# Antibody variants at a tyrosine of a bacterial FeoA-like domain

A tyrosine, offering both an aromatic ring and a hydroxyl group, sat where a loop entered a strand of the target, a bacterial ferrous iron transporter FeoA-like domain-containing protein. The binder modelled against this site was an antibody Fv. Every structure here was computed, and every outcome reflects a prediction about the interface, not a measured affinity.

Target sequence: MADESDTESRFQALPGRPISGPTATLASTRIGRGGRVHDVRGEDAISLRLLEMGLTPGVPVRVVAQAPLGDPLEVEVRGYRLSIRRAEAARVAVDPD

Starting Fv: VH: QVQLQESGPGLVKPSETLSLTCTVSGFSVSDYMWHWVRQAPGKGLEWLGVILFLEQTLYNTPFTSRLTISVDTSKNQFSLKLSSVTAADTAVYYCARMRQLYFDHWGQGTLVTVSS VL: EIVLTQSPDFQSVTPKEKVTITCRASQSVDNLLHWYQQKPDQSPKLLIKHVSTLESGIPSRFSGSGSGTDFTLTINSLEAEDAATYYCQQGDNAPHTFGQGTKLEIK

Here is the predicted structure of the unmutated complex.
Amino acid sequence: MADESDTESRFQALPGRPISGPTATLASTRIGRGGRVHDVRGEDAISLRLLEMGLTPGVPVRVVAQAPLGDPLEVEVRGYRLSIRRAEAARVAVDPD
Amino acid sequence: QVQLQESGPGLVKPSETLSLTCTVSGFSVSDYMWHWVRQAPGKGLEWLGVILFLEQTLYNTPFTSRLTISVDTSKNQFSLKLSSVTAADTAVYYCARMRQLYFDHWGQGTLVTVSS
Amino acid sequence: EIVLTQSPDFQSVTPKEKVTITCRASQSVDNLLHWYQQKPDQSPKLLIKHVSTLESGIPSRFSGSGSGTDFTLTINSLEAEDAATYYCQQGDNAPHTFGQGTKLEIK
Repeated sequence: MADESDTESRFQALPGRPISGPTATLASTRIGRGGRVHDVRGEDAISLRLLEMGLTPGVPVRVVAQAPLGDPLEVEVRGYRLSIRRAEAARVAVDPD
Repeated sequence: QVQLQESGPGLVKPSETLSLTCTVSGFSVSDYMWHWVRQAPGKGLEWLGVILFLEQTLYNTPFTSRLTISVDTSKNQFSLKLSSVTAADTAVYYCARMRQLYFDHWGQGTLVTVSS
Repeated sequence: EIVLTQSPDFQSVTPKEKVTITCRASQSVDNLLHWYQQKPDQSPKLLIKHVSTLESGIPSRFSGSGSGTDFTLTINSLEAEDAATYYCQQGDNAPHTFGQGTKLEIK
């Protein structure tokens, strides 16, 4: 975790770019819809975990379900089914299909 | 420094449950994706499954009915149980940490033999 | 599932020679292709991540190249300690898969 790996640079394909582009996020994506990840916003431990799970720019992603109270969401990415809280999903900008 | 160490019985009878534990040091078991991989003698590597952040799991298709991976955060451990074992389950079992979609740390491996 | 096919399965090599091992994926894995070395009775050891990035502590005689579906591990000027089995692994989609392995032996 404390190393200087090229891997972190790879997962941040567009570092430092101001994000005023797409307003759609995984949190605003309706069940059954998806797109491709644009970026993951924020530079804290939550954002690093989202990138470590494979939510990297360009990857196809789809919202497949939600819990009865609307949180968390179930998201399909890279063959995984991930439960992601809506607050975390709001950090994931998506280019809709 | 991250270290992973498998532990558990090296001999299991057919039809019983194989149970292994991986003890993690150097990092919290809550911080990464933790995997089990096995290798039958003289054969290649076979991915078994993973436990993700929030304790979600994904198992390789042949094992979905028999495999359970779990975590004990108080002991900084994650575990594998494989039920209804046969001789085909004889293998060296490795725990491994996945980082950025590659395995950067592997345990030493433990041989489990399934024999009557 | 994504099948990784390595070539050759086995190669007997002379020290100081250049060795090339290939890995072909059944579908694109982008650059999420990694290489491991496994010596007898040892666990796998990461050599190369993301096609071409050497893991810390790995000698520079190891290199990787390729993209998409076709990847190559190269060992320049083979040393005796490089006798081992080599595996490629894809991280693009679960279930994560390994190639069947390439065993190198010293002549």

Residues are numbered sequentially along each chain, and those marked heavy or light belong to the antibody. In the starting model, target Tyr80 lay among heavy Leu52 and Leu58 and light Ala94 and His96. CDR-L3 also met target Arg78 and Gly79, while the heavy loops reached a helix bearing target Arg49, Glu52 and Met53. Each mutant was compared with its parent, the best design up to that point.

## 1. Heavy L52W

With heavy L52W in CDR-H2, predicted affinity was higher. Leucine had rested against target Tyr80 alone. Tryptophan kept that contact and reached target Leu82, while heavy Met33 also came to lie against the tyrosine. The broader indole probably covered more of the strand's nonpolar surface in this setting. This mutant became the parent.

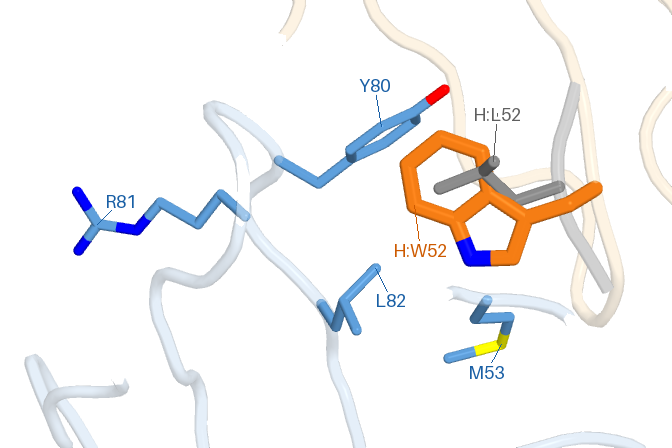
Heavy L52W, with the old side chain in gray, the new one in orange, and target Met53, Tyr80, Arg81 and Leu82 in blue. The close-ups each come from a single predicted structure, whose polar contacts are dashed; the text goes by what most predictions agree on, which may be fewer bonds.

## 2. Heavy F53K

Heavy F53K, at the next position, ranked far worse. The phenyl ring had lain against Arg49 and Met53 on the target helix, and a flexible, charged lysine was presumably a poor substitute for that flat surface. The mutant could not be placed reliably, so its contacts were unknown.

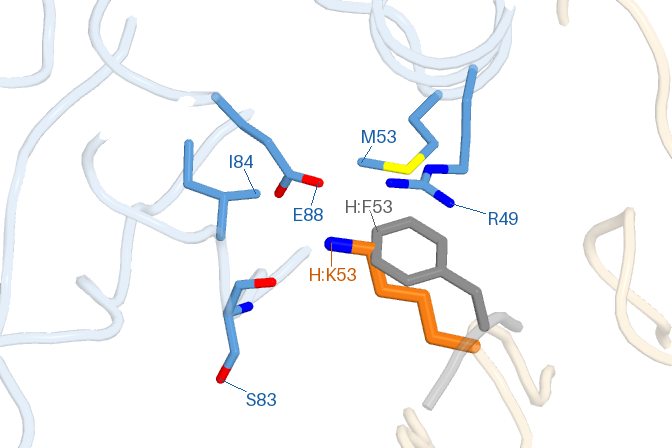
Heavy F53K laid onto the parent's pose, near target Arg49, Met53 and Glu88.

## 3. Light H96A

Predicted affinity was far lower for light H96A in CDR-L3. Histidine had formed a hydrogen bond with target Tyr80. Alanine removed both the polar atoms and the bulk of the ring, and with no dependable model of the complex, either loss could have been responsible.

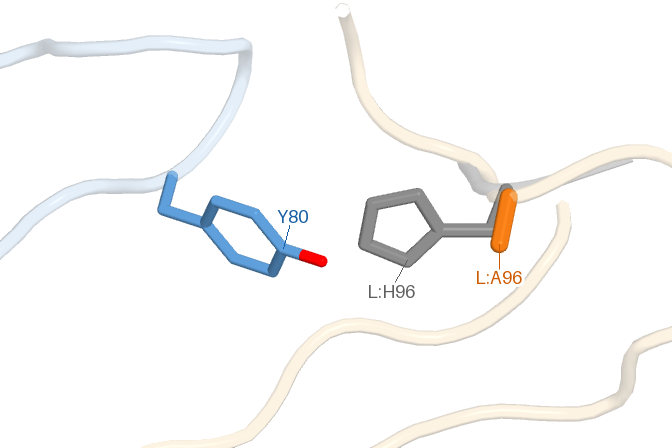
Light H96A beside target Tyr80.

## 4. Light A94Y

Light A94Y ranked far below the parent. Alanine had fitted against target Gly79 and Tyr80, with a hydrogen bond between its backbone and that of target Arg78. Where two main chains approach so closely, there may have been no room for tyrosine, although the mutant's placement was too uncertain to show a clash.

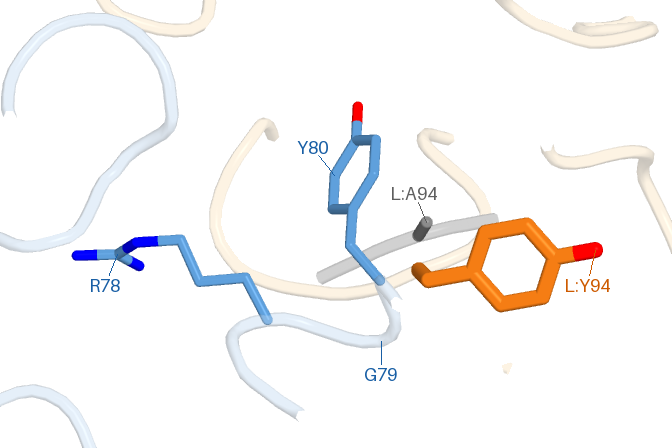
Light A94Y laid onto the parent's pose, with target Arg78, Gly79 and Tyr80.

## 5. Heavy L101A

In CDR-H3, heavy L101A gave much lower predicted affinity. Leucine had leaned on target Arg78, a charged residue whose hydrocarbon stem can still support nonpolar packing. Alanine was probably too short to fill the same space, but no trustworthy pose emerged to confirm this.

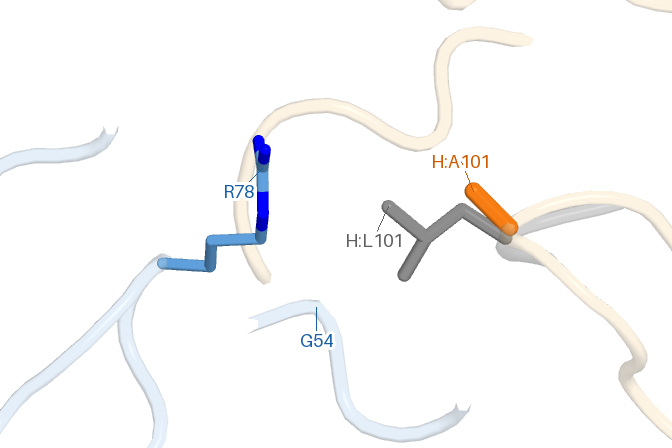
Heavy L101A laid onto the parent's pose, with target Gly54 and Arg78.

## 6. Light D92Y/A94P

The double replacement light D92Y/A94P ranked far worse. Both original residues had made backbone hydrogen bonds to target Arg78, and the aspartate had added a salt bridge. Tyrosine lacks the negative charge, while proline has no backbone NH and constrains a loop. Either could have upset the pairing, and the poorly defined complex did not distinguish them.

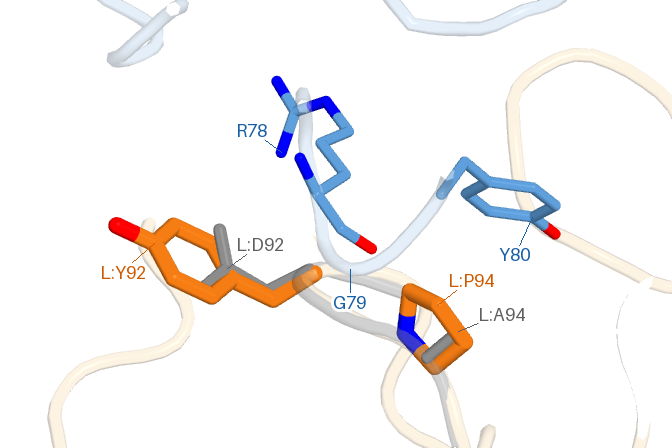
Light D92Y/A94P laid onto the parent's pose, with target Arg78, Gly79 and Tyr80.

## 7. Heavy L58H

Heavy L58H in CDR-H2 ranked better and was carried forward. Histidine lay against target Tyr80, as leucine had, and its flat ring may have suited an aromatic partner better. Elsewhere, heavy Gln100 gained a hydrogen bond to the backbone of target Ser9, so part of the benefit could have been indirect.

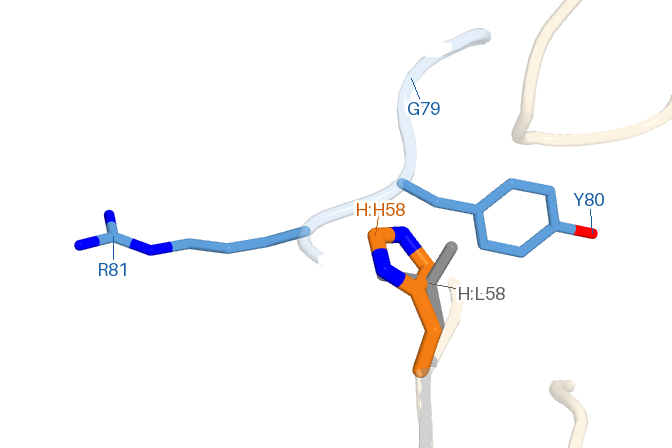
Heavy L58H, with the previous binder laid onto the new pose, near target Gly79, Tyr80 and Arg81.

## 8. Heavy Q100S

Heavy Q100S in CDR-H3 lowered predicted affinity. Glutamine had hydrogen-bonded to the backbone of target Ser9 and Arg10 and rested against target Arg10 and Phe11. Serine kept only the bond from its own backbone to target Glu52, and the pose shifted. Though polar, it apparently lacked the reach to engage that loop.

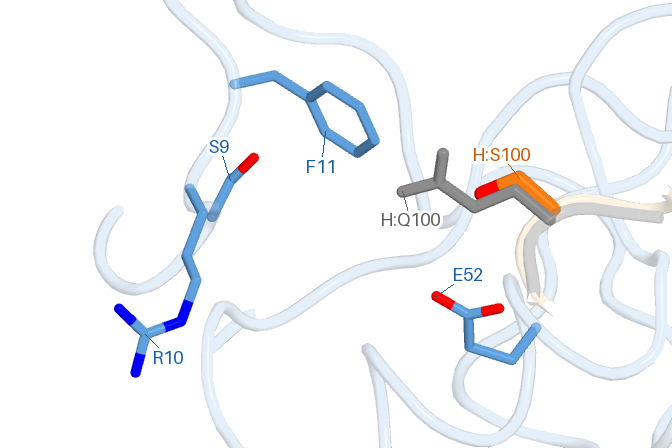
Heavy Q100S with target Ser9, Arg10, Phe11 and Glu52.

## 9. Heavy Q100D

At the same position, heavy Q100D ranked worse. Aspartate lost glutamine's contacts and only grazed target Glu52, although heavy Met33 gained contact with target Met53. Repulsion between the two acids was possible, but insufficient length would explain both the serine and the aspartate results.

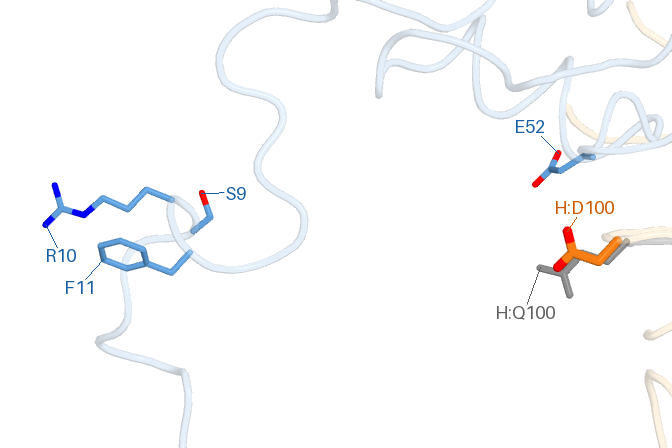
Heavy Q100D with target Ser9, Arg10, Phe11 and Glu52.

## 10. Heavy F53K/Q56T

For heavy F53K/Q56T, predicted affinity was lower. Lysine traded the ring's packing against target Arg49 and Met53 for a salt bridge with target Glu88. Threonine only brushed target Leu82 and Ser83, losing glutamine's hydrogen bond to the latter's backbone. Heavy Gln100 also lost its bond to target Ser9.

The salt bridge and new packing by heavy Met33 and Leu101 apparently did not repay these losses. Both mutants with this lysine had fared poorly, but threonine's own effect was not isolated.

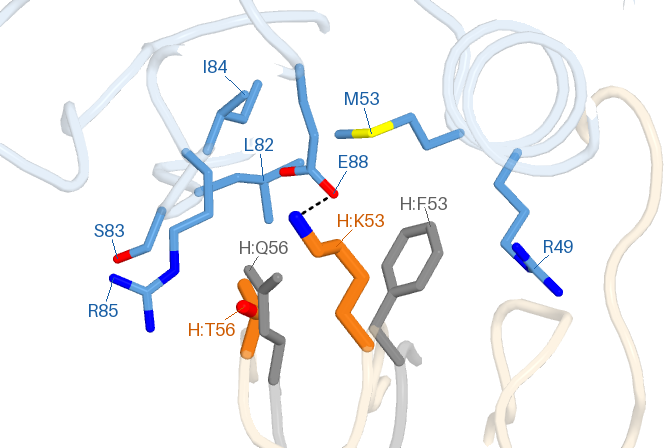
Heavy F53K/Q56T with target Arg49, Met53, Leu82, Ser83 and Glu88.

## 11. Heavy F27I

Heavy F27I in CDR-H1 left the ranking essentially unchanged, and the parent was retained. Neither side chain held a consistent target contact in this comparison, which may explain the tolerance. The bond from heavy Gln100 to target Ser9 disappeared again, suggesting that it was not decisive alone.

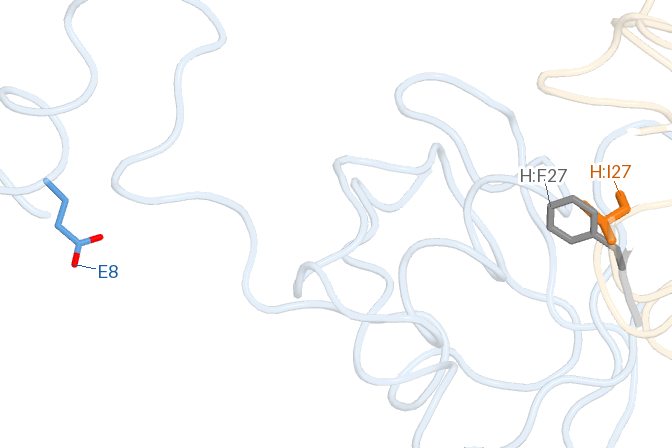
Heavy F27I with target Glu8.

## 12. Heavy M33T/light G91L

Together, heavy M33T/light G91L gave higher predicted affinity, and this mutant became the parent. In CDR-H1, methionine had only skimmed target Glu52 and Met53, and threonine made no lasting contact. In CDR-L3, leucine was as marginally in touch with target Arg78 as glycine had been.

These local contacts did not explain the gain. The pose moved, however: heavy Phe53 added packing against target Glu52, and heavy Leu101 left target Arg78 for Gly54. The antibody may have settled into a better fit, but neither replacement could be credited separately.

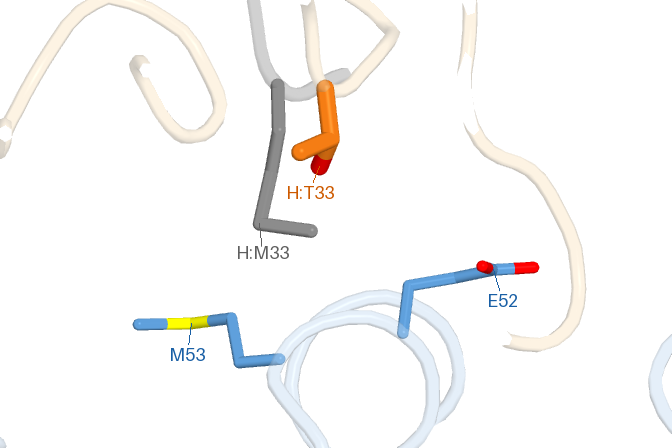
Heavy M33T with target Glu52 and Met53.

## 13. Heavy M98F/R99K

The CDR-H3 pair heavy M98F/R99K ranked worse. Methionine and phenylalanine both made only glancing contact with target Glu52. Arginine had brushed target Asp6, Thr7 and Glu52, whereas lysine brushed only the last. As the pose shifted, heavy His58 gained a hydrogen bond to the backbone of target Arg81, and heavy Leu101 came away from target Gly54. Altered seating of the loop was a plausible cause, though the contacts did not settle it.

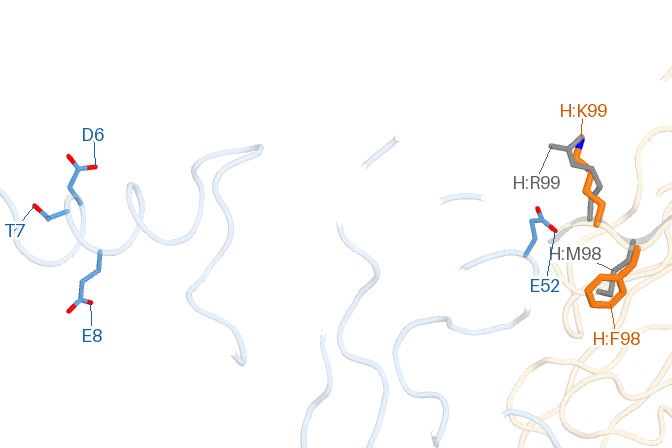
Heavy M98F/R99K with target Asp6, Thr7, Glu8 and Glu52.

## 14. Heavy V50G

Predicted affinity fell with heavy V50G in CDR-H2. Valine had sat against target Tyr80, while glycine made no regular contact. In the shifted pose, light Ala94 lost its packing against that tyrosine, light His96 lost its hydrogen bond to it, and heavy Trp52 parted from target Leu82. One small side chain thus seemed to support a pocket built from both chains.

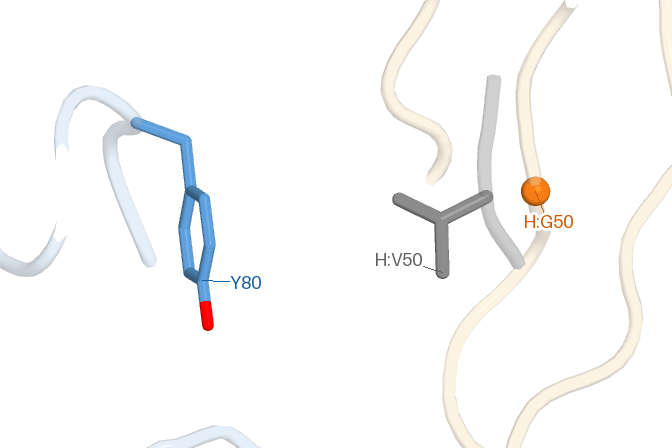
Heavy V50G beside target Tyr80.

## 15. Light N93F

Light N93F ranked about level with the parent and was not kept. Asparagine had lain against target Arg78 and hydrogen-bonded to the backbone of target Gly79. Phenylalanine packed against both, so extra surface contact may have offset the missing bond.

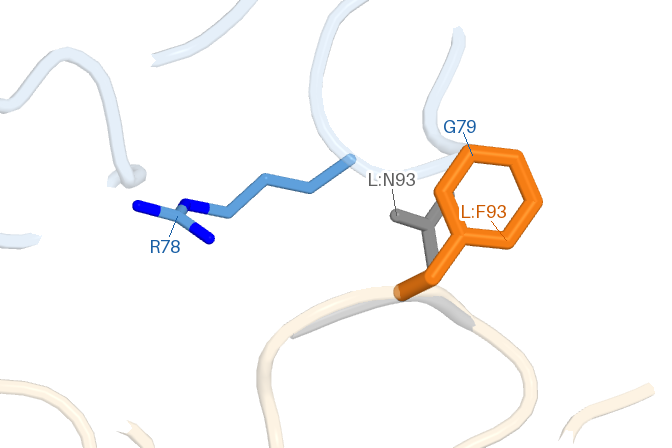
Light N93F with target Arg78 and Gly79.

## 16. Heavy W52L

The reversion heavy W52L made little difference to predicted affinity, and tryptophan stayed. It had contacted target Met53, Tyr80 and Leu82. Leucine reached only the tyrosine, but heavy His58 gained packing against target Arg81. The advantage seen in the first mutant apparently depended on surroundings that had since changed.

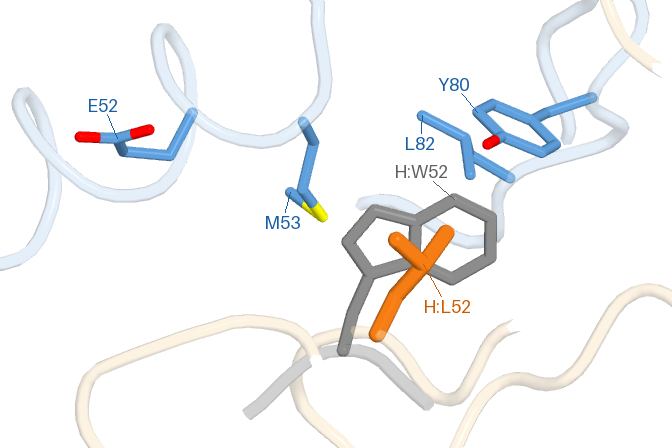
Heavy W52L with target Glu52, Met53, Tyr80 and Leu82.

## 17. Light H96W

With light H96W, the ranking held roughly steady, and the parent stood. Tryptophan kept histidine's packing against target Tyr80 without the hydrogen bond. The pose shifted, separating heavy Leu101 from target Gly54 and costing light Ala94 its packing against target Gly79 and Tyr80. Set beside the large drop with alanine, this suggested that a ring filling the space mattered more than the bond.

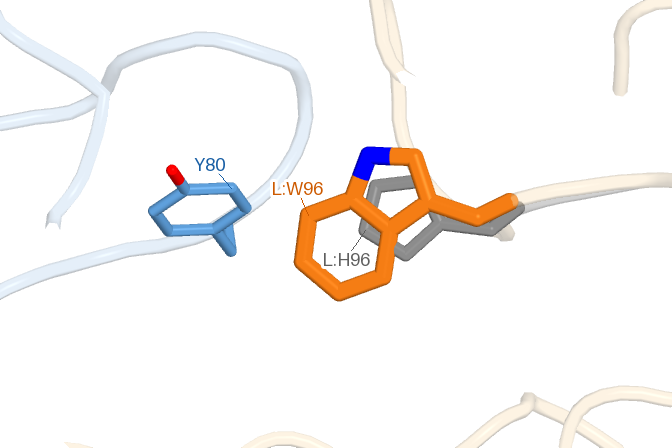
Light H96W beside target Tyr80.

## The resulting design

The overall best was mutant 12, which carried heavy M33T/L52W/L58H and light G91L. It ranked far better than the start, and its interface was predicted with confidence.

Final Fv: VH: QVQLQESGPGLVKPSETLSLTCTVSGFSVSDYTWHWVRQAPGKGLEWLGVIWFLEQTHYNTPFTSRLTISVDTSKNQFSLKLSSVTAADTAVYYCARMRQLYFDHWGQGTLVTVSS VL: EIVLTQSPDFQSVTPKEKVTITCRASQSVDNLLHWYQQKPDQSPKLLIKHVSTLESGIPSRFSGSGSGTDFTLTINSLEAEDAATYYCQQLDNAPHTFGQGTKLEIK

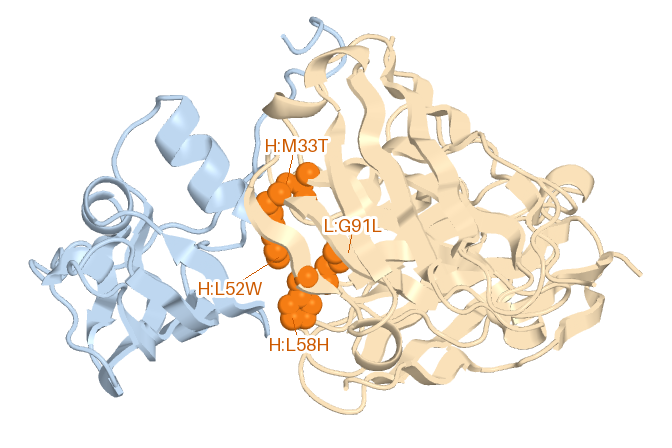
The whole final complex, with the target in pale blue, the binder in pale orange and the side chains that differ from the start as orange spheres.

## What this target wanted from a binder

The predictions favored enclosing target Tyr80 with both chains: valine at heavy 50, histidine over leucine at heavy 58, and a ring at light 96. Heavy 52 suited a sizeable hydrophobic residue, with tryptophan ahead of leucine only in the earlier background. At target Arg78 and Gly79, they favored a small alanine at light 94 near the salt-bridging light Asp92, although that aspartate was never tested alone. Light 93 accepted either an amide or an aromatic ring.

Against the target helix, the preferred residue was the aromatic heavy Phe53. Near target Phe11 and Gly54, the models preferred the long, polar heavy Gln100 and the bulky, nonpolar heavy Leu101. Heavy Thr33 and light Leu91 were favored as a pair despite little direct contact.

The changes to avoid, according to these predictions, were shrinking heavy 50, 100 or 101 or light 96, crowding light 94, putting lysine at heavy 53, and making the paired replacements light D92Y/A94P or heavy M98F/R99K.